# Recognition of SKP1-like protein 1A by a designed nanobody

The target, SKP1-like protein 1A from Ipomoea, possibly one domain of the full protein: MSSSGANDGEKMVRLRTNDGEEFEVAESVAALSQTIKFVVEDSSMGENSVIPLPKVDGETLAKILEYCEVHTAAGKTNAEKKEFDQKFVEVEQAELYVLLTAADYLAISELKEKLVRRVVDMIKGKTPEEIRKTFNMENDLSPEEEEEIRNENPWAL

The starting nanobody: QVQLQESGGGLVQAGGSLRLSCAASGRTDGVRSIGWFRQAPGKEREFVATVRLNAPLFVYADFVKGRFTLSRDNAKNMVYLQMNSLKPEDTAVYYCGALEDELLGLRERYYDYWGQGTQVTVSS

Computed backbone of the complex, before any changes:
């Protein structure tokens, strides 16, 4: 059996981000996203179709797909996955928000839960002003908006 | 230390094809990704394509438009860039870079090691 420099045999999914970068990834990896899984399972998708992801850029998708590949890889122990996850969420606050927004859009539930937990840890015991600083939010929140954030996020005190 | 050696560049007519190779040697057990970048005269090095070595994950720059295909041979520590339908604007020095223990790298600054480059020249 010849295998001349290509790893064939896995079904691949093609994704295009909002900045035009194209990803080719194993279907098993992409299927951690319920958003992508739904499109793939729809009978209208052709084998060379590109799935547009208008709400995520290439750099963000690359990070999310690395998470997905770690969590679908054969041979990764639970300890190795846990160590990866800890490093994955150790990012600057603005990036954490970008990742959370993308994980929500892509409907990757376990990743979203880990990112929410990290957000909670970062804002625990902080005032609304400190929370704005932590996430590089603009200083244009009204007092009503700050109260809404607090009310909608009771874990934030 | 990782050493990278590109090969397969040359002169080709527009519409032609070339296959570039990137051979990785040395302490390669930490290398997670191999990426191709190119640099035309007077320009910054720009991303072309990258691949995870131990997972089927490939990323291509917008300008590639399906003309280039990455493949790998992990047993030989080789990554190949098949370039088809070449255009004069593809003329550049092509570099492969290795990314160690990092997230998938779409930018030059993420890469830890670089090869010497191989010249690709596309004549009209």
């Amino acid at each position: 059996m010849s295998s001349s420099g290509a790893n064939d045999g896995e079904k691949m999914v093609r994704l295009r981000t909002n900045d035009g970068e194209e990803f080719e990834v194993a279907e098993s990896v992409a299927a951690l996203s319920q958003t992508i899984k739904f499109v793939v399972e729809d009978s209208s998708m052709g084998e060379n179709s590109v799935i547009p992801l208008p709400k995520v850029d290439g750099e963000t998708l690359a990070k999310i797909l690395e998470y997905c590949e770690v969590h679908t890889a054969a041979g990764k122990t639970n300890a190795e996955k846990k160590e990866f996850d800890q490093k994955f969420v150790e990012v600057e606050q603005a990036e954490l928000y970008v990742l959370l927004t993308a994980a929500d859009y892509l409907a990757i539930s376990e990743l979203k839960e880990k990112l929410v937990r990290r957000v909670v840890d970062m804002i625990k015991g902080k005032t609304p002003e400190e929370i704005r600083k932590t996430f590089n939010m603009e200083n244009d929140l009204s007092p009503e908006e700050e109260e809404e954030i607090r009310n909608e996020n009771p874990w934030a005190l | 230390q990782v050493q990278l050696q590109e090969s397969g560049g040359g002169l080709v007519q527009a519409g032609g094809s070339l296959r570039l190779s990137c051979a990785a040697s040395g302490r390669t057990d930490g290398v997670r990704s191999i990426g191709w970048f190119r640099q035309a005269p007077g320009k910054e090095r720009e991303f072309v394509a990258t691949v995870r070595l131990n997972a089927p994950l490939f990323v291509y720059a917008d300008f590639v438009k399906g003309r280039f295909t990455l493949s790998r041979d992990n047993a030989k520590n080789m990554v190949y860039l098949q370039m088809n339908s070449l255009k004069p604007e593809d003329t550049a020095v092509y570099y492969c870079g290795a990314l160690e223990d990092e997230l998938l790298g779409l930018r030059e600054r993420y890469y830890d090691y670089w090869g010497q480059g191989t010249q690709v020249t596309v004549s009209s």

The site combines helices and strands. The target's helices present Gly58, Ala62, Leu65, Phe84 and Phe88 among the charged residues Glu59, Lys63, Glu66, Glu69 and Lys87. Its strands contribute Met12 and the stretch from Gly20 to Ala26, with loop residues Ala6, Asn7 and Asp19 completing the site. The nanobody's CDR2 and adjoining framework run along the target's strand and reach Glu69, while CDR3 lies against the helix bearing Glu59 and Glu66.

Residues are numbered sequentially along each chain, without an antibody numbering scheme, and every substitution is in the nanobody. All structures and changes in binding described here come from computation, not measurement.

1. In the Ala55Ser mutant, predicted recognition of the target is far poorer than in the starting design. Ala55, in CDR2, rests against the target's Glu69, and with serine the nanobody cannot be placed reliably. A hydroxyl needs a well-positioned partner to repay the loss of its water, and it may lack one in these surroundings.

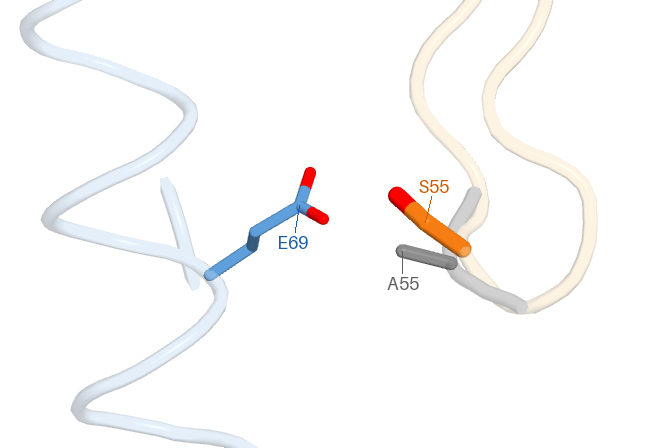
Ala55Ser beside the target's Glu69, with the mutant laid onto the earlier pose, the old side chain gray, the new one orange and target residues blue. Only one of the repeated predictions is pictured each time, with dashes for its possible hydrogen bonds; the text counts only contacts that most of the models share.

2. Upon the Leu57Ser substitution, the complex is predicted to form much less readily. Leu57 of CDR2 packs against the target's Val25 and Leu65, bridging strand and helix. The mutant has no dependable binding geometry, probably because a short, polar serine leaves this hydrophobic patch uncovered.

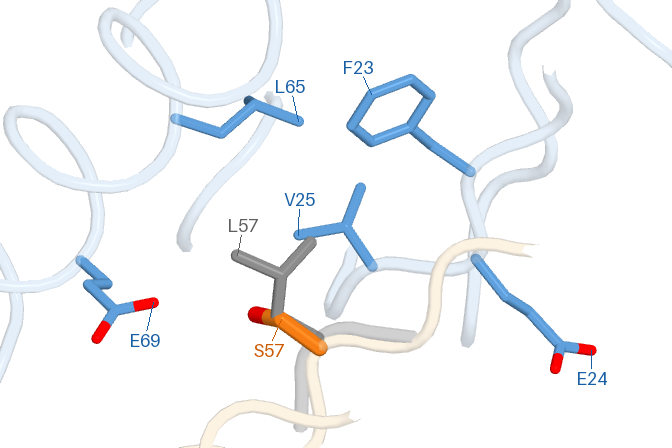
Leu57Ser, overlaid on the earlier pose, with the target's Phe23, Glu24, Val25, Leu65 and Glu69.

3. What Arg107His does to predicted binding, relative to the best design so far, is reduce it sharply. Arg107 of CDR3 only grazes the target's Asp19, Glu21 and Glu59, yet histidine leaves the pose uncertain. All three neighbours are acidic, so a long, positive side chain may supply an attraction that the shorter, mostly neutral histidine cannot.

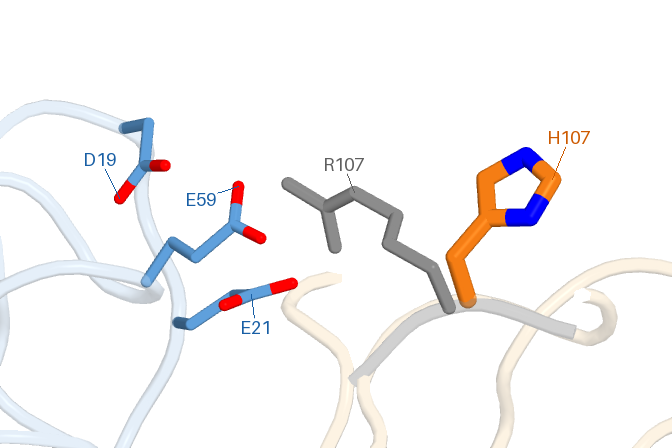
Arg107His, overlaid on the earlier pose, with the target's Asp19, Glu21 and Glu59.

4. In the Val59Tyr mutant, recognition is computed to be much weaker than in the best design so far. Val59 of CDR2 lies against the target's Phe23, between two nanobody residues that hydrogen-bond to the target's backbone. No trustworthy complex emerges with tyrosine, whose large ring may prise the paired backbones apart.

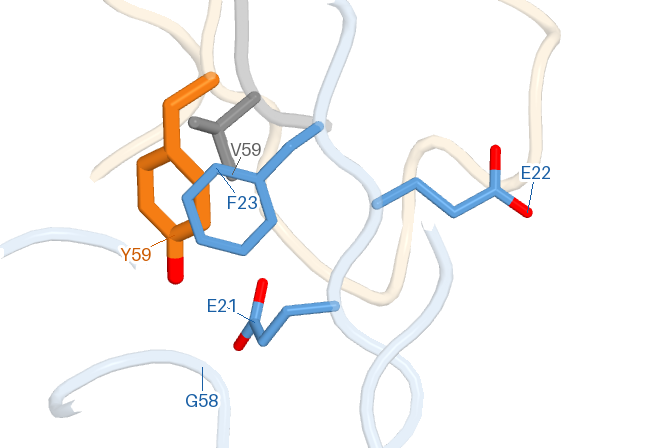
Val59Tyr with the target's Glu21, Glu22, Phe23 and Gly58.

5. With Phe58Gln, the complex is expected to form far less readily. Phe58 of CDR2 covers the target's Met12 and Glu24 and makes a backbone-to-backbone hydrogen bond with Glu24. Glutamine could in principle keep that bond, but the mutant finds no settled position. The ring's packing may matter in this design, with a neutral amide offering nothing in exchange.

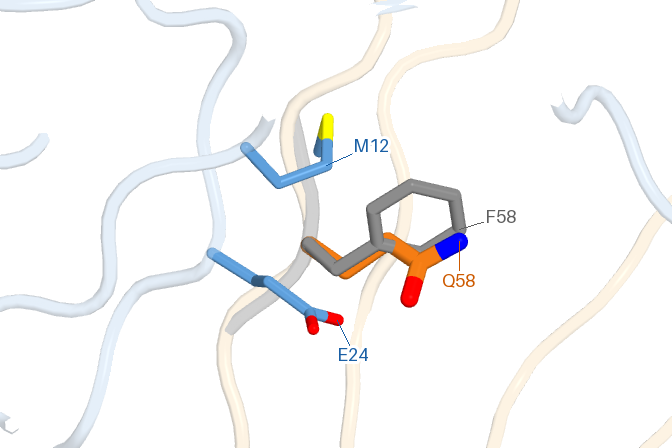
Phe58Gln, overlaid on the earlier pose, with the target's Met12 and Glu24.

6. The predicted effect of Leu104Ile is a large loss of binding. Leu104 of CDR3 sits on the target's Ala62, and its backbone hydrogen-bonds to Glu66. The isoleucine mutant cannot be positioned with confidence. Since the two side chains are equal in size, shape is the likely cause: isoleucine branches next to the backbone, where it may crowd the helix or alter the loop.

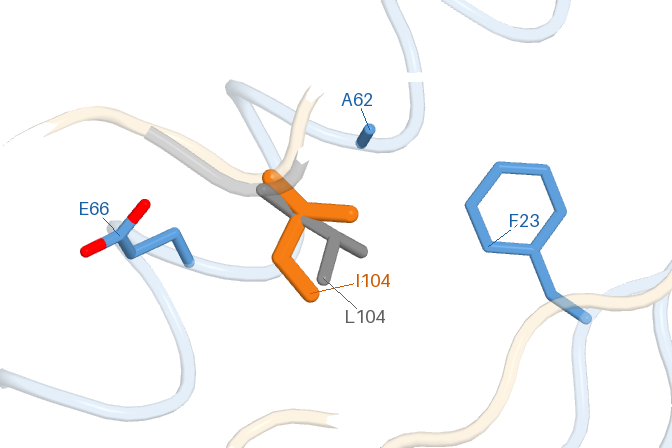
Leu104Ile with the target's Phe23, Ala62 and Glu66.

7. In the Leu106Ile mutant, modelled recognition falls far below that of the best design so far. Leu106 of CDR3 lies over the target's Gly58 and Ala62, whose small size allows a close approach to the helix. Isoleucine yields no well-defined complex, suggesting that its earlier branch fits this shallow surface poorly.

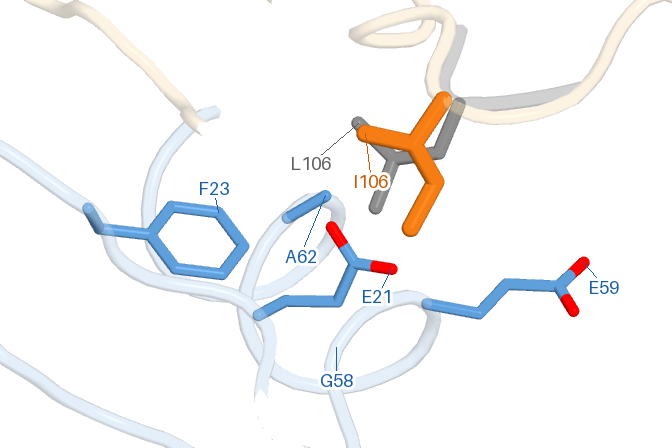
Leu106Ile with the target's Glu21, Phe23, Gly58, Glu59 and Ala62.

8. Upon Leu103Trp, the complex is predicted to assemble much less readily. Leu103 of CDR3 leans on the target's Lys63 and Glu66, whose side chains have nonpolar stems. With tryptophan the binding mode is unresolved, and the rigid double ring is plausibly too bulky for the space.

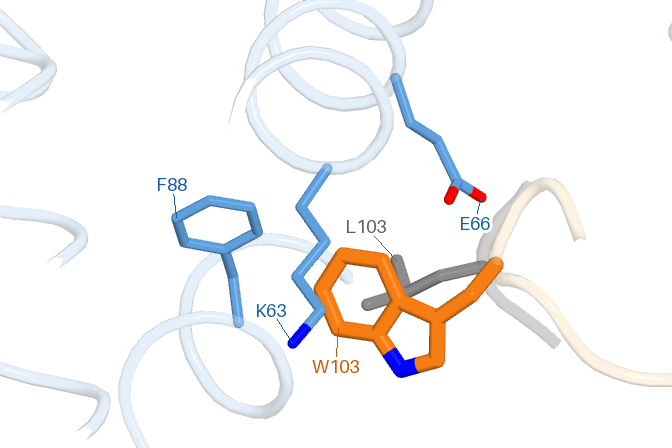
Leu103Trp with the target's Lys63, Glu66 and Phe88.

9. What Leu104Val does to computed binding is weaken it greatly. The leucine's contact with the target's Ala62 and its backbone bond to Glu66 give way to an unreliable pose. Valine is smaller than isoleucine but branches at the same carbon, which strengthens the inference that this position needs leucine's shape as well as its hydrophobicity.

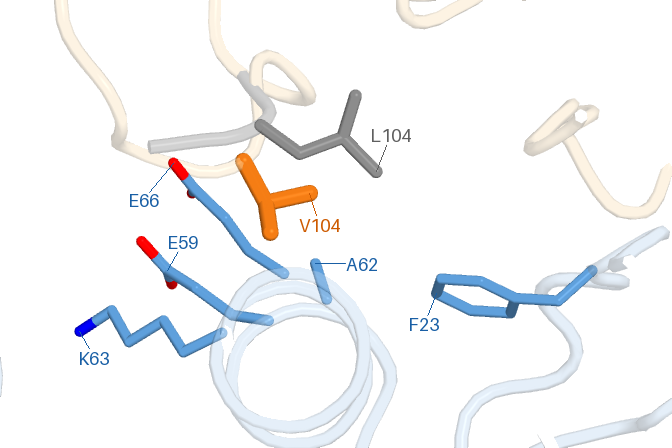
Leu104Val, overlaid on the earlier pose, with the target's Phe23, Glu59, Ala62, Lys63 and Glu66.

10. In the mutant combining Arg107Lys, Arg109Glu and Tyr110Lys, predicted recognition is about equal to that of the best design so far. All three positions lie in CDR3. Lys107 forms a salt bridge with the target's Glu59, which Arg107 only brushed. Glu109 has no lasting contact in place of Arg109's salt bridge to Glu59, and Lys110 merely skims that residue where Tyr110 hydrogen-bonded to it.

Elsewhere, the nanobody's Leu103 reaches the target's Phe84, while Arg52 loses its packing and salt bridge with Glu69 and Leu104 loses its bond to Glu66. Gains and losses may cancel, with position 107 taking over as the positive partner of Glu59. The starting design remains the best so far.

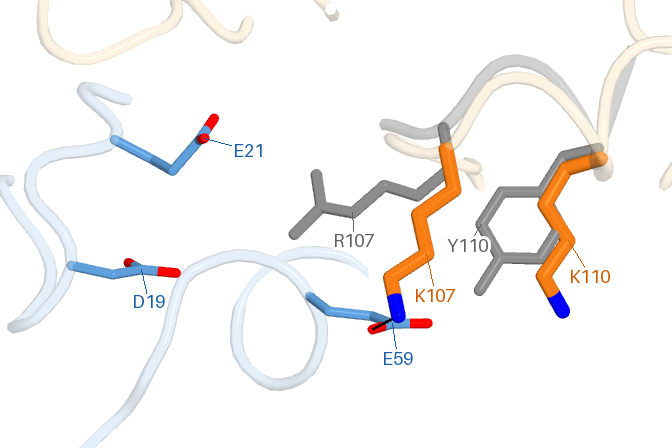
Arg107Lys and Tyr110Lys with the target's Asp19, Glu21 and Glu59.

11. With Leu103Ile, the complex is predicted to form more readily. Whereas leucine packs against the target's Lys63 and Glu66, isoleucine only grazes Glu66. In CDR2, Leu57 exchanges the target's Leu65 for Glu69, and Ala55 leaves Glu69. These contacts do not explain the gain, although the comparison with tryptophan suggests that a compact side chain suits position 103. The substitution is carried forward.

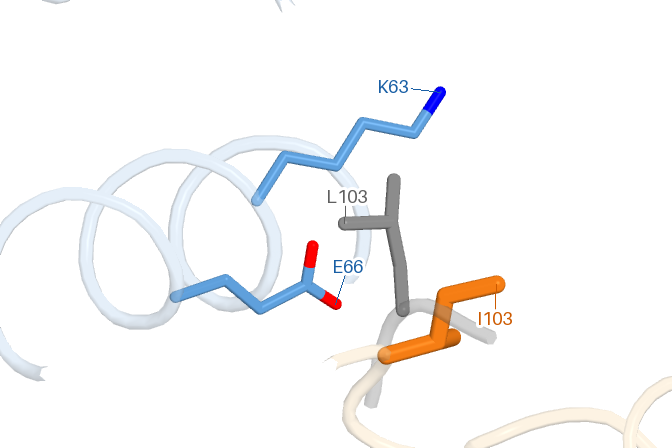
Leu103Ile with the target's Lys63 and Glu66.

12. Relative to this new best design, Pro56Ala greatly reduces predicted binding. Like the proline in CDR2, alanine touches the target's Met12 and pairs its backbone with Ala26. The nanobody's Ala55 returns to the target's Glu69, and Leu57 shifts from Glu69 back to Leu65. So little changes that the contacts cannot account for the loss. Proline may help by holding the loop in its binding conformation.

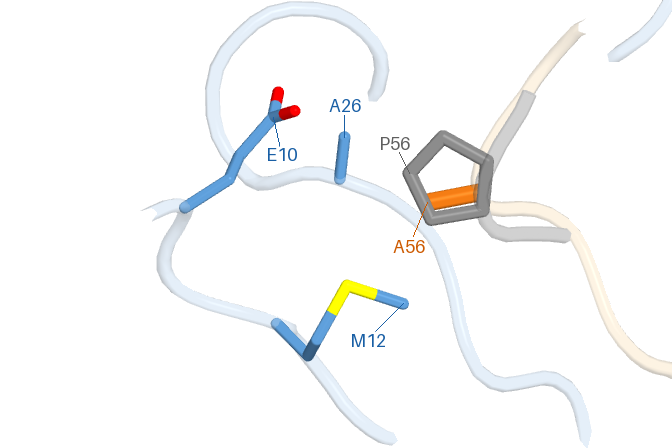
Pro56Ala with the target's Glu10, Met12 and Ala26.

13. In the Arg107Asp mutant, recognition is expected to be far worse than in the best design so far. In that design Arg107 packs against the target's Glu59 and forms a salt bridge with it. Aspartate gives no credible pose, presumably because like charges repel. Together with the histidine and lysine mutants, this points to a preference for a long, positive side chain.

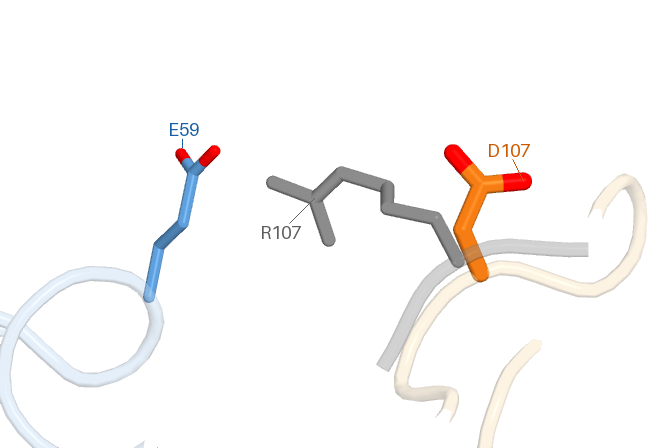
Arg107Asp with the target's Glu59.

14. Upon Gly105Ser, the modelled complex forms more readily. Gly105 of CDR3 has no persistent contact, whereas serine hydrogen-bonds to the target's Glu59. A small hydroxyl donor suits a carboxylate and probably contributes to the gain, though the interface also adjusts elsewhere.

The nanobody's Arg52 moves its salt bridge from the target's Glu69 to Glu66, Ala55 regains Glu69, and Leu57 trades Glu69 for Leu65. A salt bridge between the nanobody's Glu102 and the target's Lys76 disappears. Ser105 joins Ile103 in the best design so far.

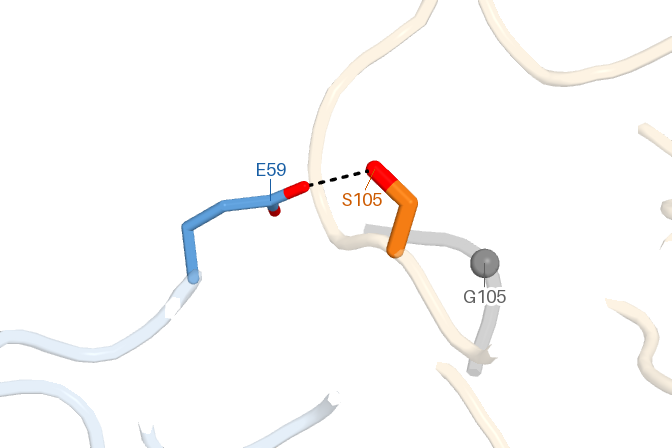
Gly105Ser with the target's Glu59.

15. Together, Arg52Lys, Ala55Ser and Phe58Lys improve predicted binding over the best design so far. In CDR2, Lys52 forms salt bridges with the target's Glu66 and Glu69, where arginine engaged only Glu66. Ser55 hydrogen-bonds to Glu69 in place of alanine's packing. Lys58 keeps the backbone bond to Glu24 but gives up the ring's contacts with Met12 and Glu24. The nanobody's Leu57 also picks up Glu69, while Pro56 loses its packing and backbone bond with Ala26.

No single substitution can be credited. Ala55Ser alone was strongly unfavorable in the starting design, so its effect appears to depend on its surroundings. Lysine at 58, unlike glutamine, may offset the lost ring with a positive charge near an acidic strand. All three are kept.

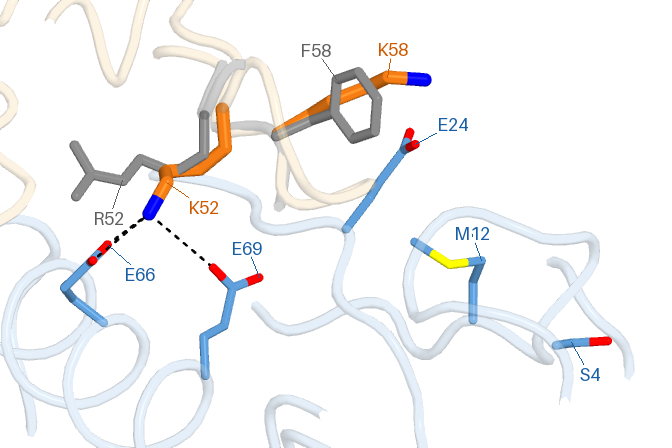
Phe58Lys and Arg52Lys with the target's Met12, Glu24, Glu66 and Glu69.

The best design overall carries Arg52Lys, Ala55Ser, Phe58Lys, Leu103Ile and Gly105Ser. It is predicted to bind far better than the starting nanobody, with a confidently modelled interface.

Its sequence: QVQLQESGGGLVQAGGSLRLSCAASGRTDGVRSIGWFRQAPGKEREFVATVKLNSPLKVYADFVKGRFTLSRDNAKNMVYLQMNSLKPEDTAVYYCGALEDEILSLRERYYDYWGQGTQVTVSS

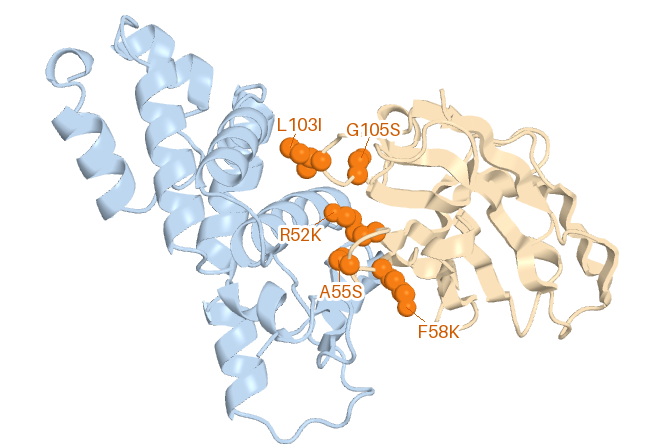
The whole final complex, with the target pale blue, the nanobody pale orange and the side chains that differ from the start as orange spheres.

The predictions favor a binder that pairs its backbone with the target's strand and fits closely against the neighbouring helix. Nanobody positions 58 and 60 supply the backbone bonds, to the target's Glu24 and Glu22. Around them, the preferred residues are proline at 56, leucine at 57 against the target's Val25 and Leu65, and a compact valine at 59 against Phe23. In CDR3, leucines at 104 and 106 cover the target's Ala62 and Gly58, while isoleucine at 103 settles, in the final model, against Lys63, Phe84, Lys87 and Phe88.

The target's glutamates are best met by positive charges and hydrogen-bond donors: serine at 105 and a long basic residue at 107 near Glu59, and lysine at 52 with serine at 55 near Glu66 and Glu69. The last two, like lysine at 58, are supported only in combination. The predictions disfavor large aromatic rings at 59 and 103, branching next to the backbone at 104 and 106, alanine at 56, a small polar residue at 57, glutamine at 58, and histidine or aspartate at 107.